Researcher: The target is a bacterial YgiT-type zinc finger protein, possibly just one domain of it: MKHICPNCEKITNVQHIKTDEDITIKGKRINVPVEYYRCLECGGEFDDPKSNHDPLAIAYKEYRRSHATGPV

The starting binder is a nanobody: QVQLQESGGGLVQAGGSLRLSCAASEHTDSIKALGWFRQAPGKEREFVAAIYLRDDSTYYADSVKGRFTISRDNAKRTQYLQMSSLKPEDTAVYYCAAGGIGGRYTSPSGYQYWGQGTQVTVSS

Folding the sequences together gives this model.
Amino acid sequence: MKHICPNCEKITNVQHIKTDEDITIKGKRINVPVEYYRCLECGGEFDDPKSNHDPLAIAYKEYRRSHATGPV
Amino acid sequence: QVQLQESGGGLVQAGGSLRLSCAASEHTDSIKALGWFRQAPGKEREFVAAIYLRDDSTYYADSVKGRFTISRDNAKRTQYLQMSSLKPEDTAVYYCAAGGIGGRYTSPSGYQYWGQGTQVTVSS
Repeated sequence: MKHICPNCEKITNVQHIKTDEDITIKGKRINVPVEYYRCLECGGEFDDPKSNHDPLAIAYKEYRRSHATGPV
Repeated sequence: QVQLQESGGGLVQAGGSLRLSCAASEHTDSIKALGWFRQAPGKEREFVAAIYLRDDSTYYADSVKGRFTISRDNAKRTQYLQMSSLKPEDTAVYYCAAGGIGGRYTSPSGYQYWGQGTQVTVSS
């Protein structure tokens, strides 16, 4: 697909990537979904600046949920 | 737990140069990017520069392109910010950061680990 690459400073061909990443919080690995682009010209990775997706906030919320003492 | 320590800040005259260093206490495979941010009094923390660990790709804020260079030495677990042609508007507390989660290298929300900050003051 085509997207402005912030490193090339022009519209380039990019790969849309949807995957999971591990984020370590207080010694615990939290696997979170992430979504970003990789420029096929320079290999640079970037997010959509209009996206509300915040992987670190998701990881923190999942960390707190996994350490809750409530019923399952 | 990754801890970051900045050094190299100080007072410099306009047109001068400084090199900031940031040492990390350990490696972790969850870090994809190293970055520098800065915050002047009464302003929000702003992106300065980042380097992506996979391929050493570099990214700069428009305000510092051509004047600042980010680099790293993986063996020493240290990143550097070489600042040249400094201007009074570069005066700020500079923070090093490590993270780059989900390709978020220009936003503080993409960085999990932060240094304490080092003051850079550029006098006219």

Where is the site?

Modeller: It spans the target's strands around Glu21 to Ile25 and Gly43 to Phe46, nearby loops, and a helix carrying Pro55 and Leu56. Numbering is sequential along each chain, without an antibody scheme. All structures and binding effects here are computed, and none has been tested experimentally.

Researcher: The starting nanobody has no reliable pose, so its contacts are unknown. Is G103D, in its CDR3 loop, better, worse or the same for binding?

Modeller: Worse, by prediction. The pose stays uncertain, so contacts cannot explain the decline.

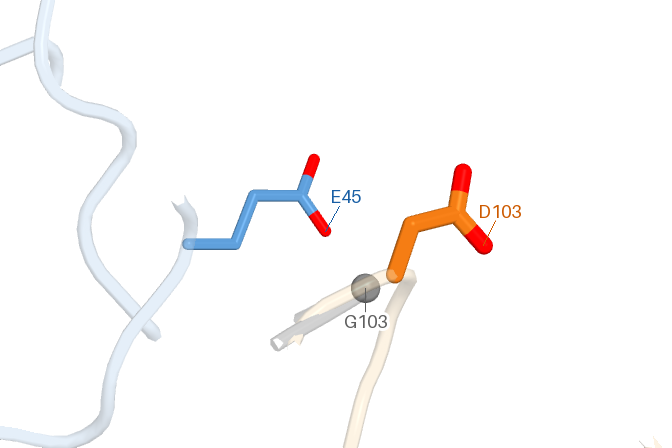
G103D near target Glu45, with the old binder overlaid on the new pose (old side chain gray, new orange, target blue). Each close-up shows one of several predicted models, with close polar atoms joined by dashes; the text follows the consensus of the predictions, so the two can differ.

Researcher: If we introduce G103I/R104H in that loop, should we expect improvement?

Modeller: No, expect a decline, again without a dependable pose. Both replacements of Gly103 fare poorly, hinting that its flexibility matters, though R104H may contribute here.

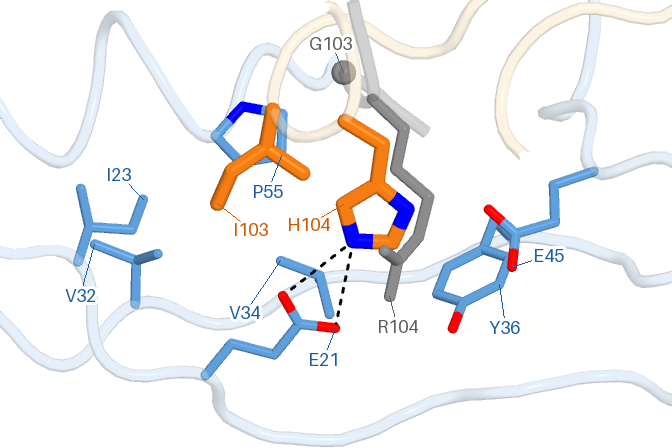
G103I/R104H near target Glu21, Tyr36 and Glu45, with the old binder overlaid on the new pose.

Researcher: Can I order Y105F/S109N, also in CDR3, without worrying about losing binding?

Modeller: Predicted binding holds about steady, though the placement remains unresolved. The starting sequence is still the current lead.

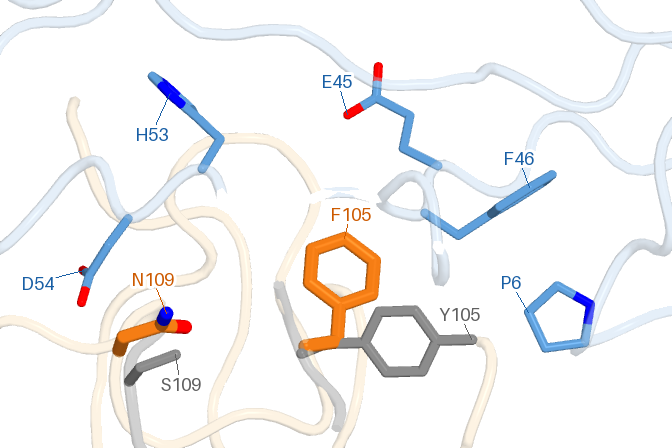
Y105F/S109N with target Glu45, Phe46 and Asp54.

Researcher: What's the verdict on S57M/Y59I, which puts two nonpolar side chains in CDR2?

Modeller: Indifferent: no real change is predicted. No clear pose emerges, and neither edit is kept.

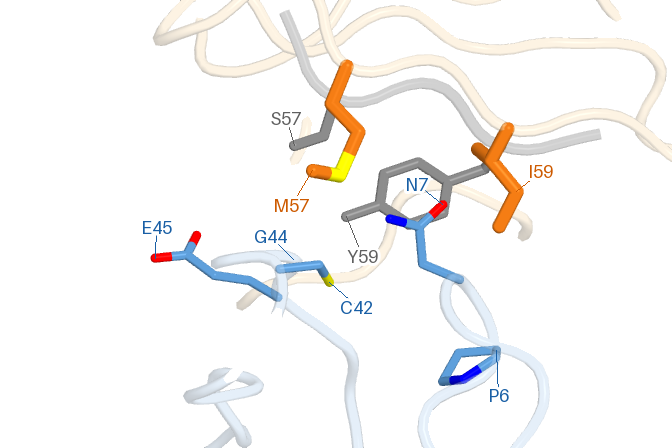
S57M/Y59I with target Asn7, Cys42 and Gly44.

Researcher: How does I101P, in CDR3, compare with the current lead?

Modeller: It is predicted to be worse. Proline may constrain the loop unhelpfully, but there is no trustworthy pose to support that.

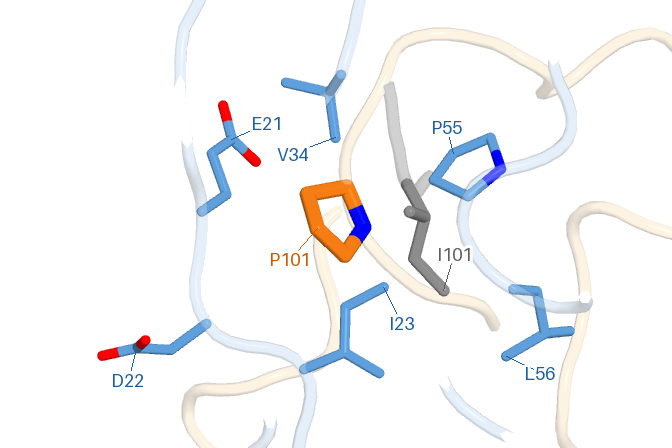
I101P with target Ile23, Val34 and Leu56.

Researcher: Should we expect a gain from I101Y, an aromatic at the same position?

Modeller: Yes, improvement is expected, and this becomes the current lead. The nanobody now has a well-defined pose, with its Tyr101 against target Ile23 and Leu56. The broad ring probably bridges these hydrophobic strand and helix residues better than isoleucine or proline can.

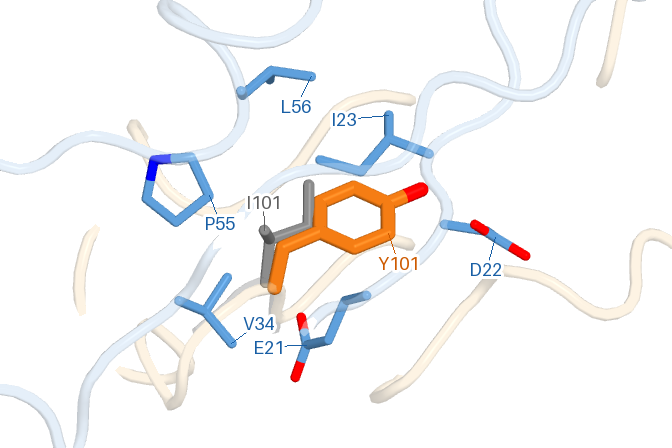
I101Y with target Ile23, Pro55 and Leu56.

Researcher: In CDR2, Tyr59 rests against target Asn7 and Gly44. Can I order Y59F without risking binding?

Modeller: Yes, predicted binding improves, and the edit carries forward. Phe59 keeps those contacts and adds target Cys42 and Gly43, perhaps because the ring sits more snugly without its hydroxyl. Elsewhere, binder Tyr113 gains a hydrogen bond to the target's Thr24 backbone, binder Tyr105 trades target Phe46 for Gly44, and binder Lys65 loses its salt bridge to target Glu9.

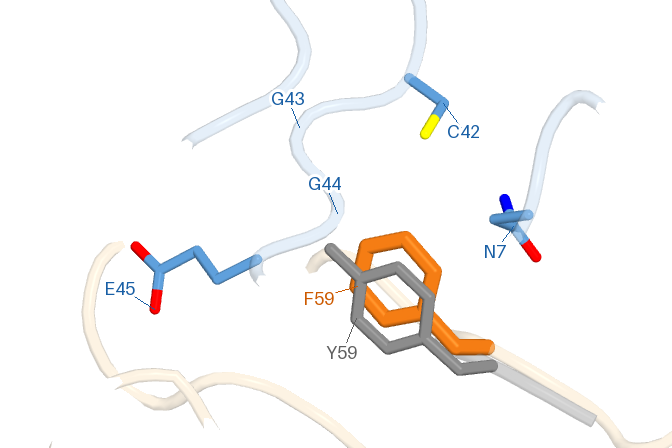
Y59F with target Asn7, Cys42, Gly43 and Gly44.

Researcher: CDR3's Gln112 hydrogen-bonds to the target's Thr24 backbone and touches its Leu56. What's the verdict on Q112Y?

Modeller: Strongly unfavorable: much weaker predicted binding, and the pose becomes uncertain. A rigid, bulky ring probably cannot reproduce glutamine's hydrogen bond in that space.

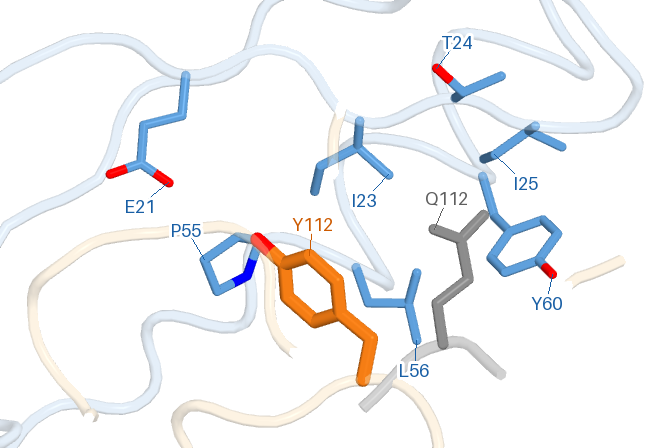
Q112Y with target Thr24, Leu56 and Tyr60.

Researcher: In CDR1, Asp29 forms a salt bridge with target Arg29, while Ser30 grazes target Asp22, Ile23 and Thr24. Is D29N/S30Q better, worse or the same?

Modeller: About the same in the predictions, so it is not kept. Binder Asn29 has no consistent partner, while Gln30 leans on target Asp22. Either the salt bridge contributes little or the new contact compensates.

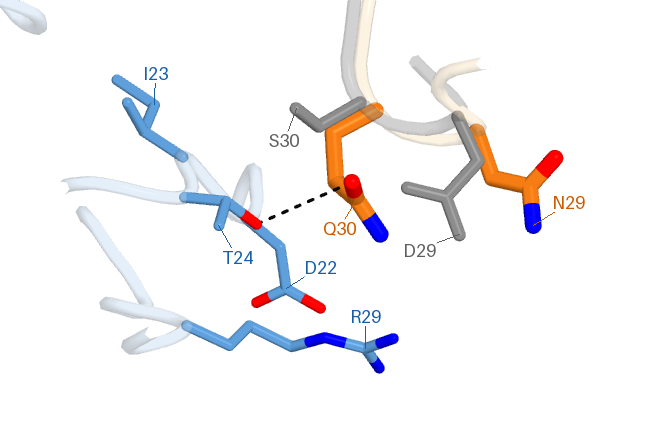
D29N/S30Q with target Asp22, Thr24 and Arg29.

Researcher: S30R/F59N changes that same serine and the ring lying against target Asn7 and Cys42 to Gly44. Should the binder improve?

Modeller: No, expect a steep decline, with no reliable pose. Losing the ring's packing is a plausible cause, but this round cannot separate that from adding a long, charged arginine.

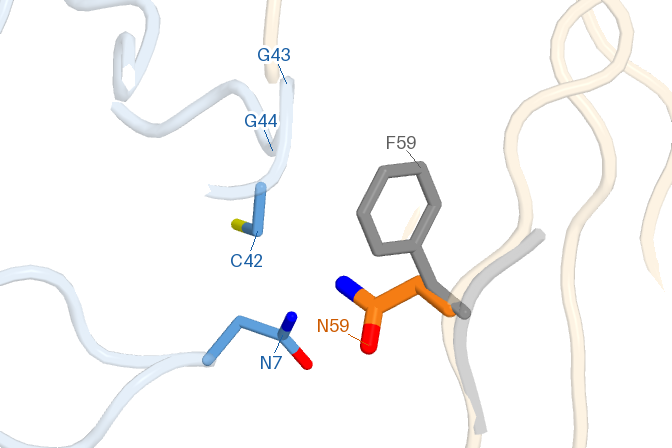
F59N near target Asn7 and Cys42 to Gly44, with the variant overlaid on the earlier pose.

Researcher: Can I order D29Y without losing binding, given the aspartate's salt bridge to target Arg29?

Modeller: Yes, modelled binding holds steady, and the current lead stays. Binder Tyr29 only brushes target Thr24, and binder Ser30 picks up target Asp22. Two rounds now suggest the bridge is dispensable.

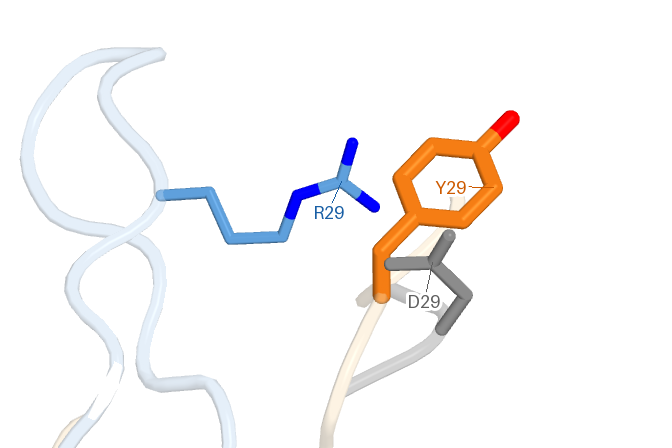
D29Y with target Arg29.

Researcher: What's the verdict on F59R, replacing the ring against target Asn7 and Cys42 to Gly44 as a single edit?

Modeller: Unfavorable: weaker predicted binding. Arg59 still touches target Asn7 and hydrogen-bonds to the Glu45 backbone, but gives up Cys42 to Gly44. Binder Tyr105 also loses target Gly44. Glycines leave the backbone exposed, which likely suits a flat ring better than a flexible, charged chain.

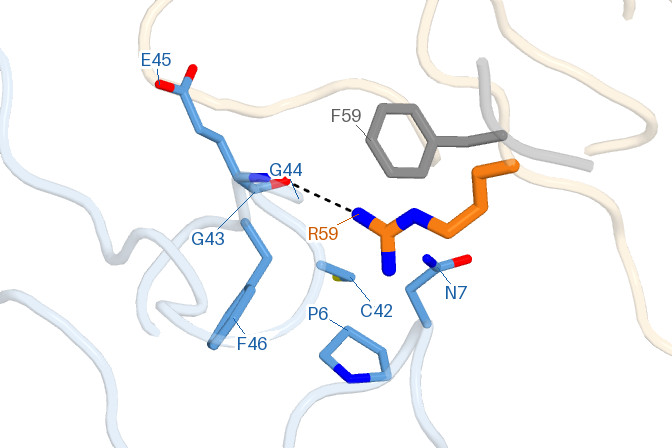
F59R with target Asn7, Cys42, Gly44 and Glu45.

Researcher: CDR2's Tyr52 lies against target Glu45 and hydrogen-bonds to it, while CDR3's Tyr111 scarcely reaches target Leu56. Is Y52L/Y111M better, worse or the same?

Modeller: Far better, by prediction, and both edits join the current lead. Leu52 contacts target Glu45 without the hydrogen bond, and Met111 still only skims Leu56. Binder Tyr105 gains a hydrogen bond to the target's Glu45 backbone and leaves Gly44, while binder Arg104 stops packing against target Asp54. Slimmer side chains may let CDR3 settle against the strand, though neither edit can be credited alone.

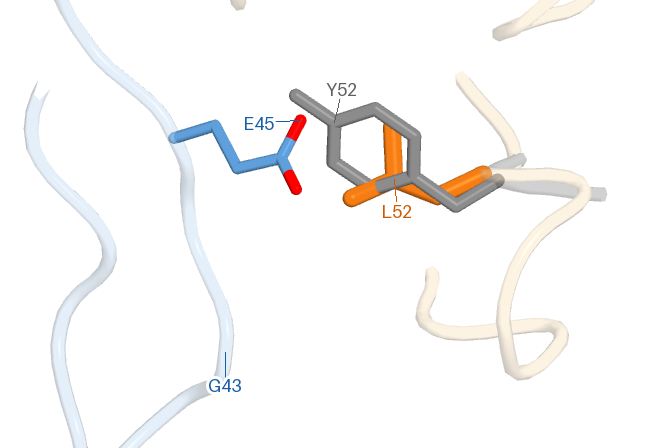
Y52L with target Gly43 and Glu45.

Researcher: Binder Phe59 covers target Asn7 and Cys42 to Gly44, and Tyr101 covers target Ile23 and Leu56. If we restore the original residues with F59Y/Y101I, should we expect improvement?

Modeller: No, expect a large decline. Tyr59 touches target Asn7 and Gly44 and hydrogen-bonds to the Cys42 and Gly44 backbones. Ile101 meets target Glu21, Ile23, Val34 and Pro55, but misses Leu56. Binder Lys32 and Gly102 lose target Glu21, and binder Ser30 swaps its hydrogen bond to target Thr24 for contact with Ile23. The new contacts apparently cannot replace the lost ones, consistent with the earlier single edits.

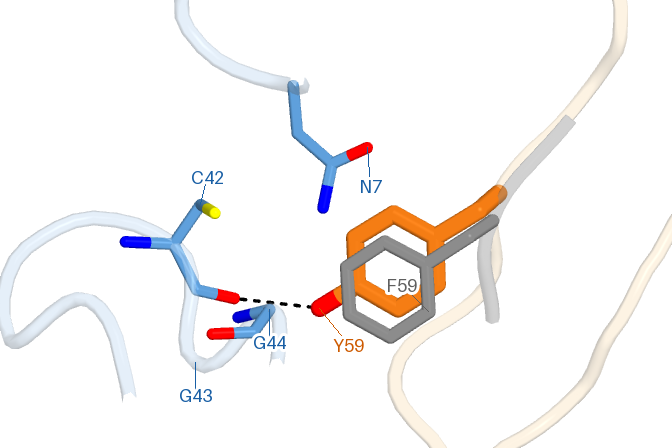
F59Y with target Asn7, Cys42, Gly43 and Gly44.

Researcher: CDR3's Gly102 makes a backbone hydrogen bond to target Glu21. Can I safely order G102F?

Modeller: No, predicted binding drops sharply, and the pose is no longer clear. The loop may need glycine's small size or backbone freedom to make that bond.

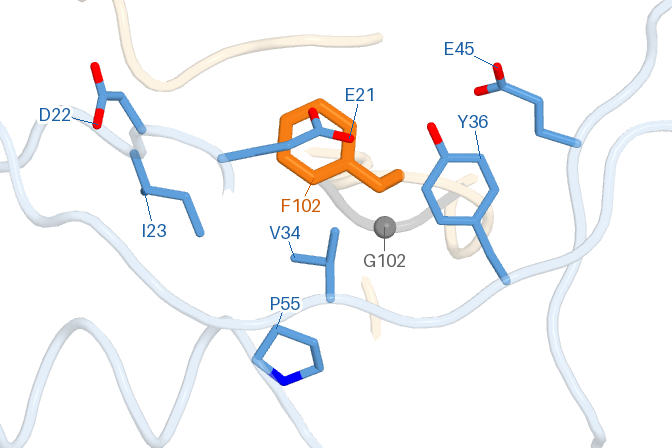
G102F with target Glu21, Val34 and Tyr36.

Researcher: Also in CDR3, Tyr105 touches target Glu45 and hydrogen-bonds to its backbone, while Tyr113 bonds to the target's Thr24 backbone. What's the verdict on Y105L/Y113V?

Modeller: Unfavorable: far weaker predicted binding, without a settled pose. Neither new side chain can hydrogen-bond, which may explain it, though their separate effects are unknown.

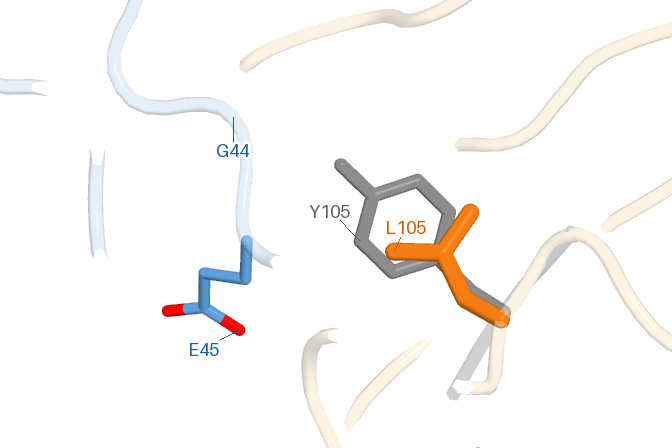
Y105L near target Gly44 and Glu45, with the variant overlaid on the earlier pose.

Researcher: Which design is best overall?

Modeller: The one carrying Y52L/Y59F/I101Y/Y111M, predicted to bind far better than the start, with a confidently modelled interface: QVQLQESGGGLVQAGGSLRLSCAASEHTDSIKALGWFRQAPGKEREFVAAILLRDDSTFYADSVKGRFTISRDNAKRTQYLQMSSLKPEDTAVYYCAAGGYGGRYTSPSGMQYWGQGTQVTVSS

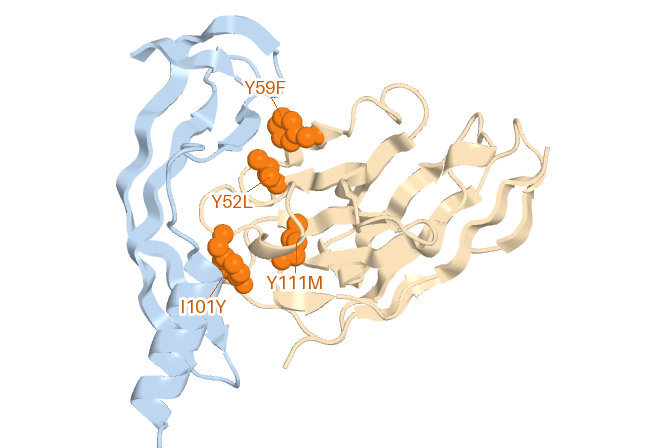
The final complex, with the target pale blue, the binder pale orange and side chains differing from the start as orange spheres.

Researcher: What does this target want from a binder?

Modeller: The predictions favor two aromatic anchors: Tyr101 across target Ile23 and Leu56, and Phe59 against target Asn7 and Cys42 to Gly44. They also prefer binder Leu52 and Met111, as a pair, over tyrosines.

Around these, they favor keeping the binder's hydrogen bonds that involve backbone: Gly102 to target Glu21, Tyr105 to Glu45, and Gln112 and Tyr113 to Thr24. Binder Arg54 and Arg104 form modelled salt bridges with target Glu45 and Asp47, respectively, though no round isolates their value. Binder position 29 tolerates change.

They disfavor replacing the binder's Gly102 or Gly103, putting a bulky ring at 112, or trading the ring at 59 for a charged chain. An extra hydrogen bond is no guarantee of improvement when it comes at the cost of packing.